The target was the (S)-ureidoglycine aminohydrolase cupin domain-containing protein from Actinomycetes: MNEPELAAQRLLAQDAATVPVEHTPVDARDVVEGHPTQGAQTLHVQDVVEVGVWEITSGVVEDIETEEAFVVLSGRGRIEFADGSSLALHAGTVVRLQAGDRTRWTVYETLRKLYVLLPDSAKEVTS

The starting design was a 64-residue minibinder: NPANEEYIAMLRERIAELSKQKEMLEKILKDLPLSLSEQHRVKQEIRYAILMMRRAREEIEKNQ

Predicted structure:
């Protein structure tokens, strides 16, 4: 392994807020309002752990979540959960999502998050 | 040890099942028009299959 490959393993991004993310339209099946586009860029994968950035433009979308923690880097929105609870989202907001959470995201300003996919204990097999 | 041999055989069968599951998921990821969210979920399931196969192989080695 040469030096650039070793350096890439330590440094995932100089600035997560500016990592390039290519957008595509959110699948129409998931759109409630507007014409949002979204994209994600994986920064690191180790087994089932992934670090990356995700970005979505204004609109209202629904999703089924994975086991995850994230911090909002920029933007404004709200996430609503099936139990009726909701959270306001702004730069610095840290959220823990559980696998299977049904969510509705209301995005007022293009929102970027740094996320870490986490192990889902329900899927771990003990030997 | 007959109990140990049965345990190892079960682990090998589990590895074969996980390998088939992984191949099916890879085909889905390649061949179907998945949304970004669906792609991420399928990729995560593939990672789980790989991890579980590795753990089962390690367990077999530990018991041989």
């Amino acid at each position: 392994m040469n030096e650039p490959e070793l350096a890439a393993q330590r440094l995932l991004a100089q600035d997560a807020a500016t990592v390039p993310v290519e957008h595509t339209p959110v699948d129409a099946r998931d759109v409630v309002e507007g014409h949002p586009t979204q994209g994600a860029q994986t920064l690191h994968v180790q087994d089932v752990v992934e670090v990356g950035v995700w970005e979505i433009t204004s609109g209202v979308v629904e999703d089924i979540e994975t086991e995850e923690a994230f911090v909002v880097l920029s933007g404004r929105g709200r996430i609503e959960f099936a139990d009726g609870s909701s959270l306001a989202l702004h730069a610095g907001t840290v959220v823990r999502l559980q696998a299977g959470d049904r969510t509705r995201w209301t995005v007022y300003e293009t929102l970027r998050k740094l996320y870490v996919l986490l192990p889902d204990s329900a899927k771990e097999v003990t030997s | 040890n007959p109990a140990n041999e049965e345990y190892i055989a079960m682990l090998r069968e589990r590895i074969a099942e996980l390998s088939k599951q992984k191949e099916m998921l890879e085909k889905i990821l390649k061949d179907l028009p998945l949304s970004l969210s669906e792609q991420h979920r399928v990729k995560q399931e593939i990672r789980y299959a790989i991890l579980m196969m590795r753990r089962a192989r390690e367990e077999i080695e530990k018991n041989q």

All structures and changes in binding described here were computed, and none was observed in an experiment.

The site combined strands, loops and short helical stretches of the target, and the binder met it mainly through the second of its two helices. Near the start of that helix, binder L36 lay against target Q38 and G39. Farther along, binder Q44, R47 and Y48 covered the hydrophobic target residues V45, V48 and L117. Salt bridges joined binder E38, R41, E45, R47 and R54 to target R29, D63, K123, E50 and D47, respectively. Each variant was made by mutating the baseline, the best binder design up to that point.

In the model, M52N appeared to leave the binder better at binding the target. The methionine, in helix 2, had only grazed target K123 and V125. Asparagine hydrogen-bonded to the backbone of both and rested against V125, suggesting that a short amide suited this exposed main chain. Binder L51 also reached target E124, although hydrogen bonds from binder S37 and R41 to target D63 and I64 were lost. This variant became the baseline.

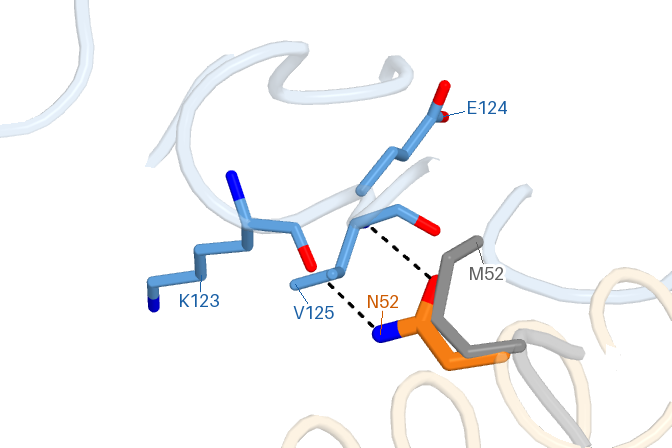
M52N beside target K123, E124 and V125, with the old side chain in gray, the new in orange and target residues in blue. Each close-up shows one of several predicted models, with close polar atoms joined by dashes; the text follows the consensus of the predictions, so the two can differ.

For M10L, H40V, R47W and N52M together, the prediction was that binding deteriorated sharply. The binder could not be placed reliably, so only the old contacts offered clues. Binder M10, in helix 1, had no steady partner, but H40 had touched target Y115, R47 had paired with target E50, and N52 had held the target backbone. Losing the latter two polar interactions was a plausible cause.

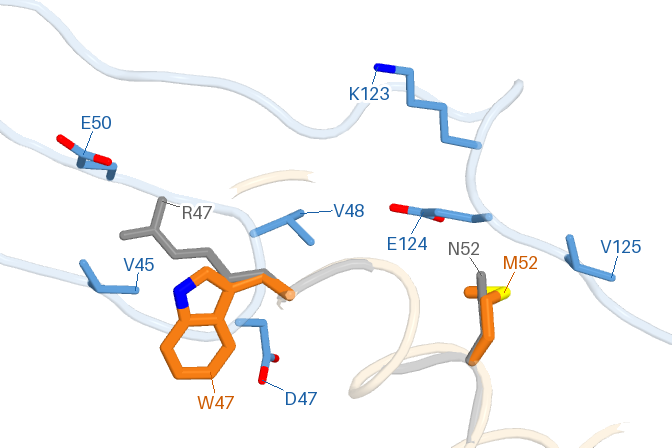
R47W and N52M, laid onto the baseline pose, near target V48, E50, K123 and V125.

R14M, E38R and H40S likely made the design a much looser binder than the baseline. No dependable complex emerged. Binder R14 had merely brushed target V125, and H40 had leaned on target Y115. Binder E38 had paired with target R29, so reversing its charge may have turned attraction into repulsion, though that effect was not isolated.

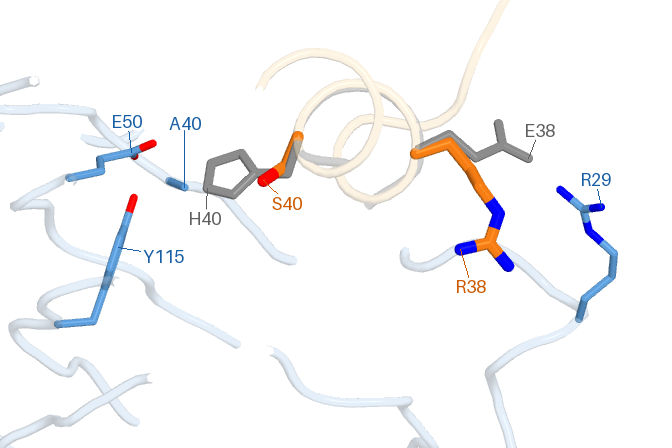
H40S and E38R, laid onto the baseline pose, near target R29, E50 and Y115.

Grafting Y7T, L36Y, L51G and N52I onto the baseline greatly loosened its predicted grip. The bound arrangement became uncertain. Binder Y7 had contacted target S127, L36 target Q38 and G39, and L51 target E124. Glycine tends to destabilize helices and isoleucine cannot form asparagine's side-chain hydrogen bonds, so several losses could have combined.

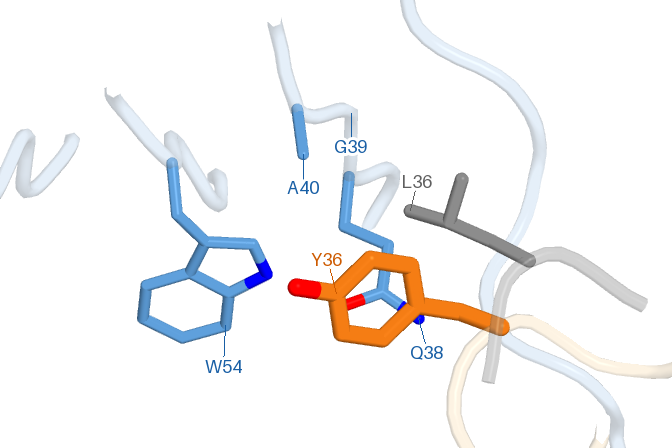
L36Y beside target Q38, G39, A40 and W54.

E17D, L36F, Q44I and A56L appeared, in the model, to leave the binder better at engaging the target. Binder F36 kept leucine's contacts with target Q38 and G39 and extended to A40 and W54. Binder I44 gave up a hydrogen bond to the backbone of target V48 but lay against T66 and L117. Binder L56 reached target V125, which alanine had not, while position 17 stayed out of contact. Binder L51 and R55 also gained packing against target V48 and V125, respectively. Broader nonpolar contact probably helped, and all four mutations entered the baseline.

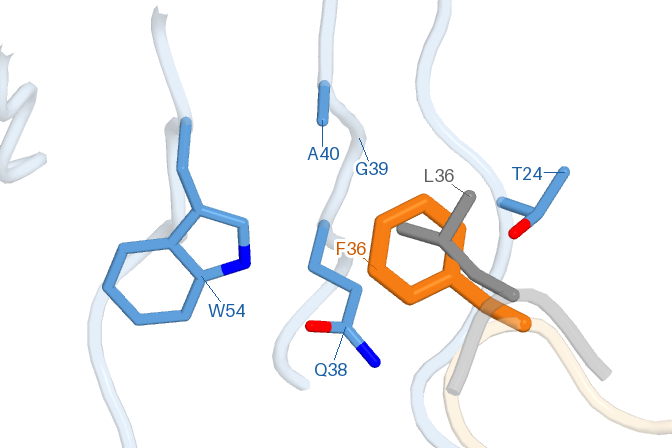
L36F among target T24, Q38, G39, A40 and W54.

With F36Y, R41D and L56M, computed binding deteriorated greatly. Binder Y36 kept most of the ring's contacts but lost target G39. Binder M56 still touched target V125, although binder R55 no longer packed there. Binder R41 had skimmed target D63, whereas aspartate found no partner and may have been repelled by that acid. The added hydroxyl at binder position 36 was another possible cost.

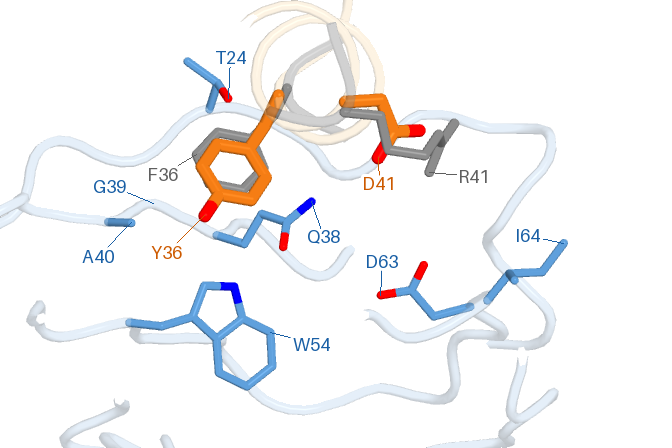
F36Y and R41D near target G39, W54, D63 and I64.

E59D was predicted to make the binder neither tighter nor looser. Both acids, late in helix 2, only brushed target S127, so side-chain length seemed unimportant there. Binder R47 lost its packing against target V48 without evident cost. The baseline was retained.

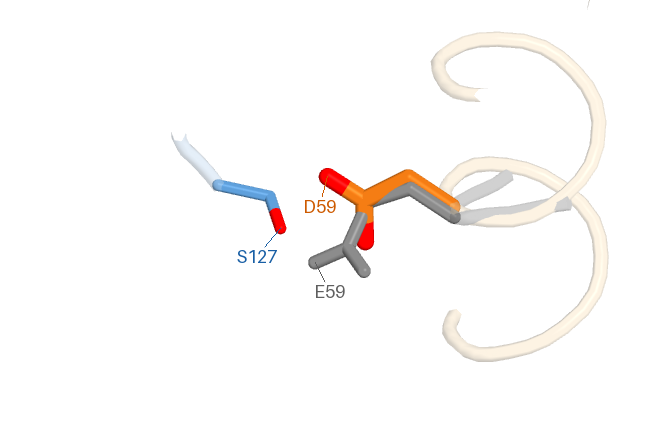
E59D beside target S127.

Introducing E38Y greatly loosened the modelled grip on the target. The salt bridge to target R29 disappeared and the binder adopted a different pose, with the tyrosine against target I64, E65 and T66 and hydrogen-bonded to the backbone of E65 and G100. The original charge pair had probably helped to position the helix, and the new contacts did not compensate.

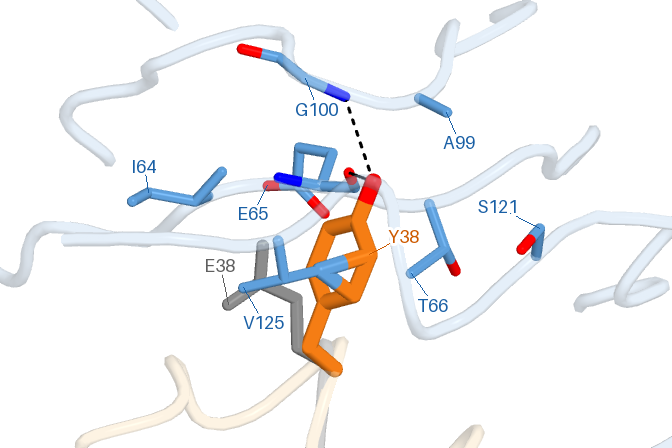
E38Y near target I64, E65, T66 and G100, with the old binder laid onto the new pose.

In the model, E38D, L51A, N52I and L56R left the binder far worse at binding. The shorter binder D38 no longer reached target R29. Binder A51 lost leucine's packing against target V48 and E124, and I52 lost the hydrogen bonds to the target backbone. Binder R56 traded contact with target V125 for a hydrogen bond to the backbone of S127, apparently too little to offset losses along the helix.

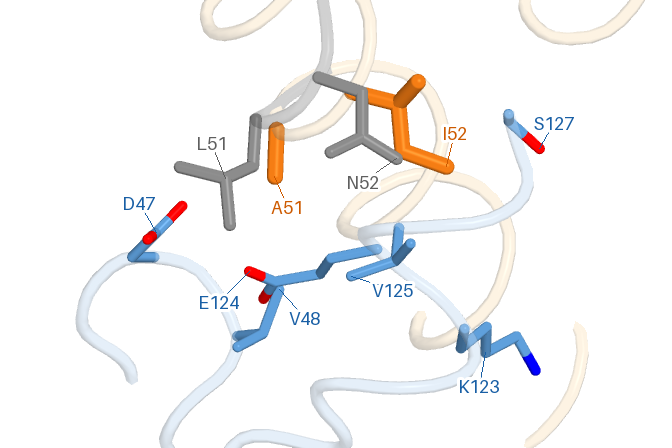
N52I and L51A near target V48, K123, E124 and V125.

The predicted result of F36G, E45W and K62H was a steep deterioration in binding. No trustworthy pose was found. Glycine removed the ring that had covered the target patch around W54, and tryptophan removed the acid paired with target K123. Either seemed a likelier cause than the change at binder K62, which had no lasting contact.

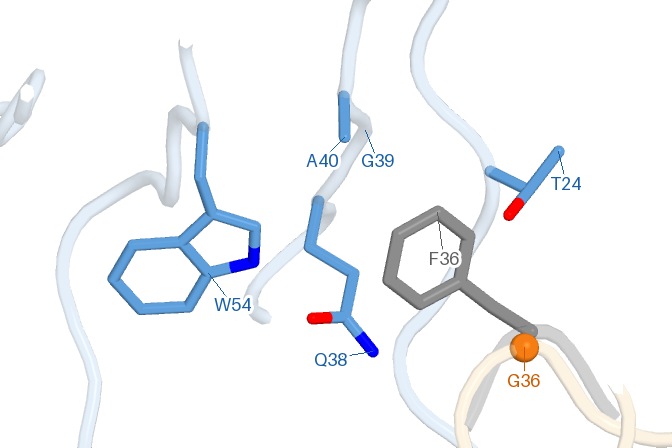
F36G, laid onto the baseline pose, near target Q38, G39, A40 and W54.

F36H likely made the design a looser binder, according to the model. Histidine only grazed target Q38 and A40, losing G39 and W54, and binder L51 slipped off target V48. Binder S37 and R41 regained polar contacts with target D63, and binder Y48 settled against target D120, but the smaller, more polar ring appeared a poor substitute for phenylalanine.

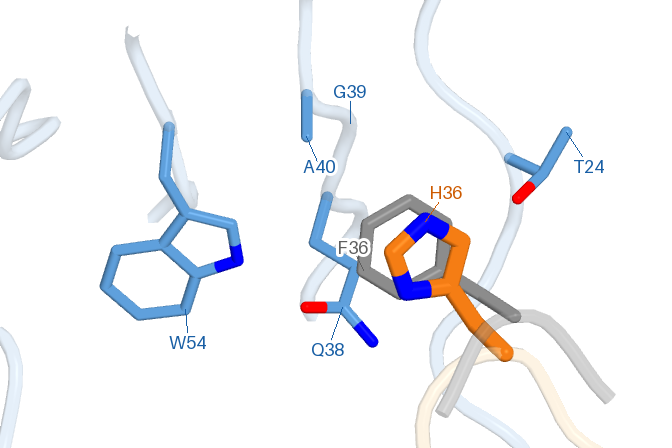
F36H beside target Q38, G39, A40 and W54.

Placing F36E on the baseline severely loosened its computed grip. The complex could no longer be modelled with confidence. A carboxylate is costly to remove from water, and the target patch formed by Q38, G39, A40 and W54 offered no positive charge in return, which would explain a preference for a hydrophobic side chain.

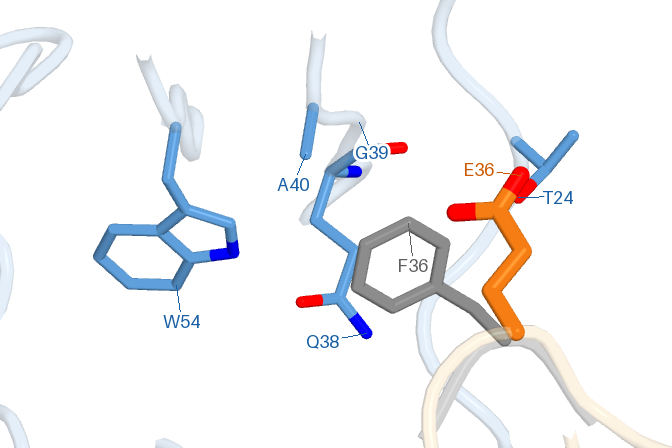
F36E, laid onto the baseline pose, near target Q38, G39, A40 and W54.

N52D, R54A and R55Y appeared to leave the modelled binder much worse at binding. Binder D52 still touched target V125 but lost the backbone hydrogen bonds, consistent with its lack of a side-chain donor. Binder A54 and Y55 gave up salt bridges to target D47 and E124, though the tyrosine lay against V125 and S127. Binder F36 and L51 also lost packing, and contacts gained with target D63, I64 and Y115 did not make up the difference.

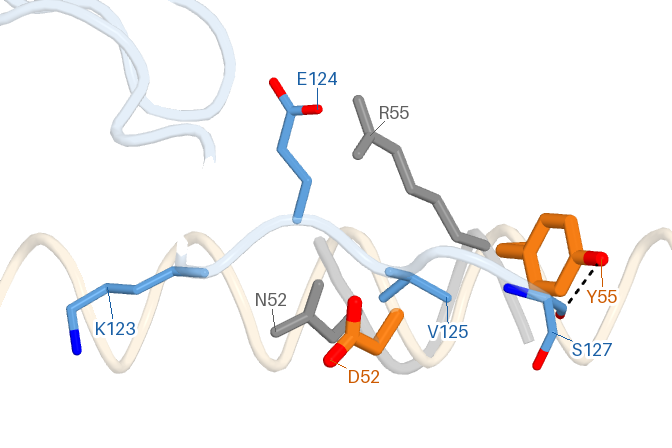
N52D and R55Y near target K123, E124, V125 and S127.

For E45D, predicted binding held steady. Aspartate preserved the salt bridge from the middle of helix 2 to target K123, perhaps because the flexible lysine could accommodate a shorter partner. The baseline kept its glutamate.

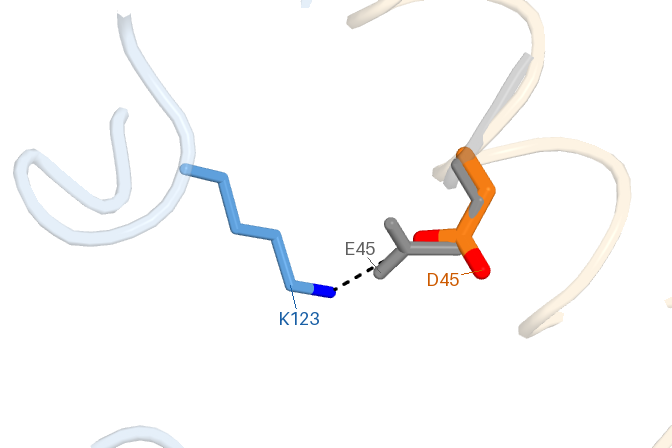
E45D beside target K123.

R55L left the binder, by prediction, neither tighter nor looser than the baseline. Leucine retained contact with target V125 while giving up the salt bridge to E124, suggesting that this charge pair was dispensable when the packing remained. The mutation was not carried forward.

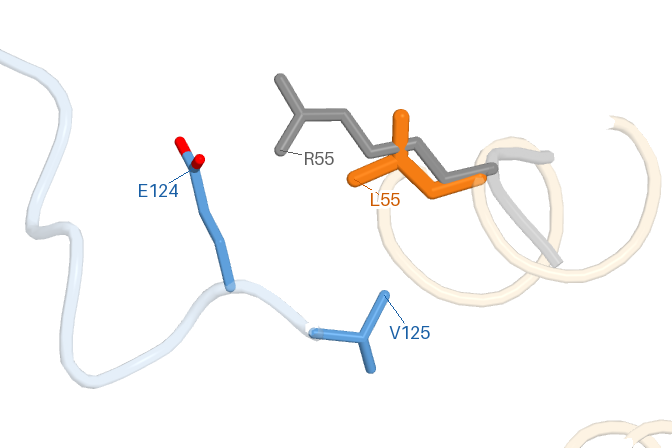
R55L beside target E124 and V125.

Grafting N52M alone onto the baseline loosened its predicted grip. Methionine lost the hydrogen bonds to the backbone of target K123 and V125 and scarcely reached E124. Neighboring binder residues L51 and L56 lost their packing too, implying that asparagine helped hold this stretch of target against the helix.

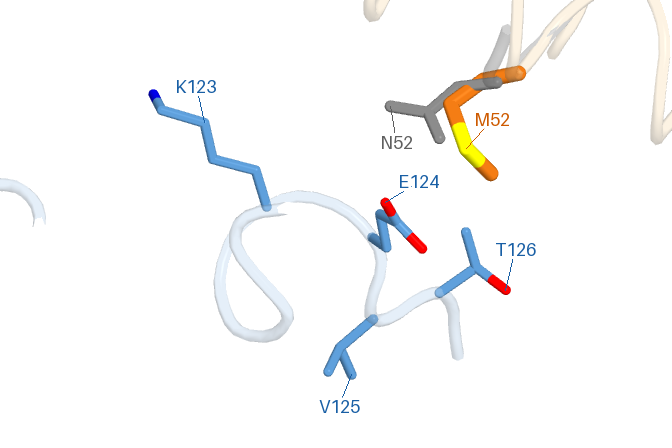
N52M near target K123, E124, V125 and T126.

In the model, K20A appeared to leave the binder no better or worse at binding. Neither residue at this helix 1 position made steady contact with the target. Binder R47 again lost its packing against target V48 without apparent penalty, and the baseline stood.

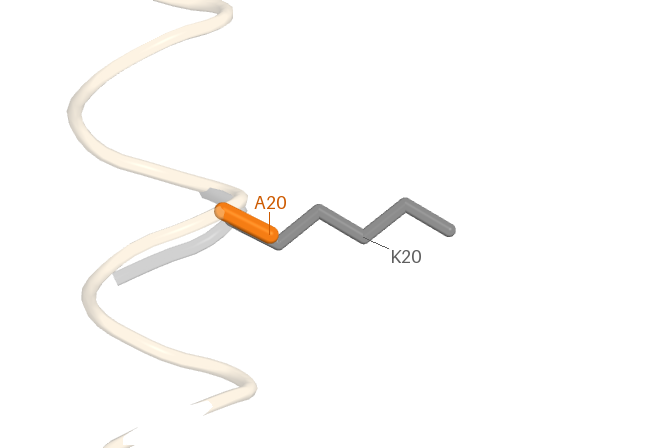
K20A, with no target residue close enough to be drawn.

For L32E, H40R and R55K, the prediction was that binding improved. Binder H40 had only skirted target E50, T66 and L117, whereas the longer, positively charged arginine formed a salt bridge with E50 and a hydrogen bond to Y115. Binder K55 preserved the contacts with target E124 and V125, and binder loop position 32 remained without a partner. The new contacts pointed to R40, but its contribution was not tested alone. All three mutations were kept.

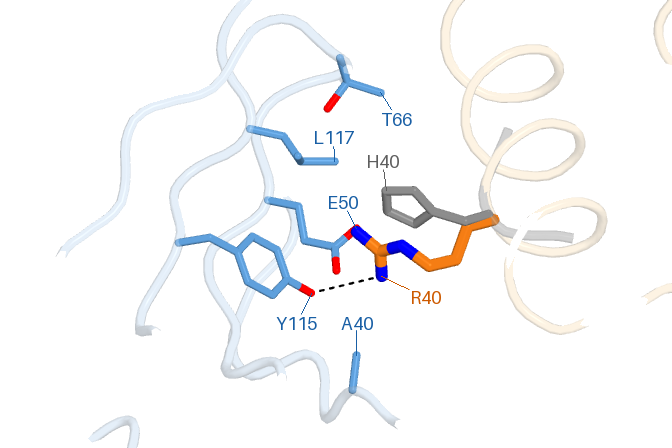
H40R among target A40, E50, T66, Y115 and L117.

That variant was the best design overall and was predicted to bind far better than the start. It carried E17D, L32E, L36F, H40R, Q44I, M52N, R55K and A56L: NPANEEYIAMLRERIADLSKQKEMLEKILKDEPLSFSEQRRVKIEIRYAILNMRKLREEIEKNQ

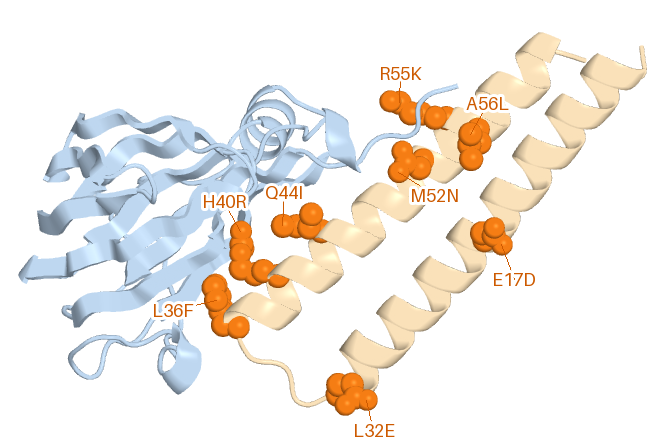
The whole final complex, with the target in pale blue, the binder in pale orange and side chains that differ from the start as orange spheres.

The predictions favored a binder whose second helix presented three features, each supported by single mutations: phenylalanine at 36 for the target patch around W54, glutamate at 38 for target R29, and asparagine at 52 for the backbone of target K123 and V125. Around them, the best design placed hydrophobic I44, Y48, L51 and L56 against target L117, V48 and V125, and basic R40, R47 and R54 against target E50 and D47, although their separate contributions were unresolved. Binder position 45 accepted either acid opposite target K123, position 55 accepted a basic residue or leucine against target V125, and positions 20 and 59 tolerated the changes tried. The predictions argued against polar or charged replacements for binder F36, against breaking the salt bridge made by binder E38, and against exchanging the amide of binder N52 for a hydrophobic or acidic side chain.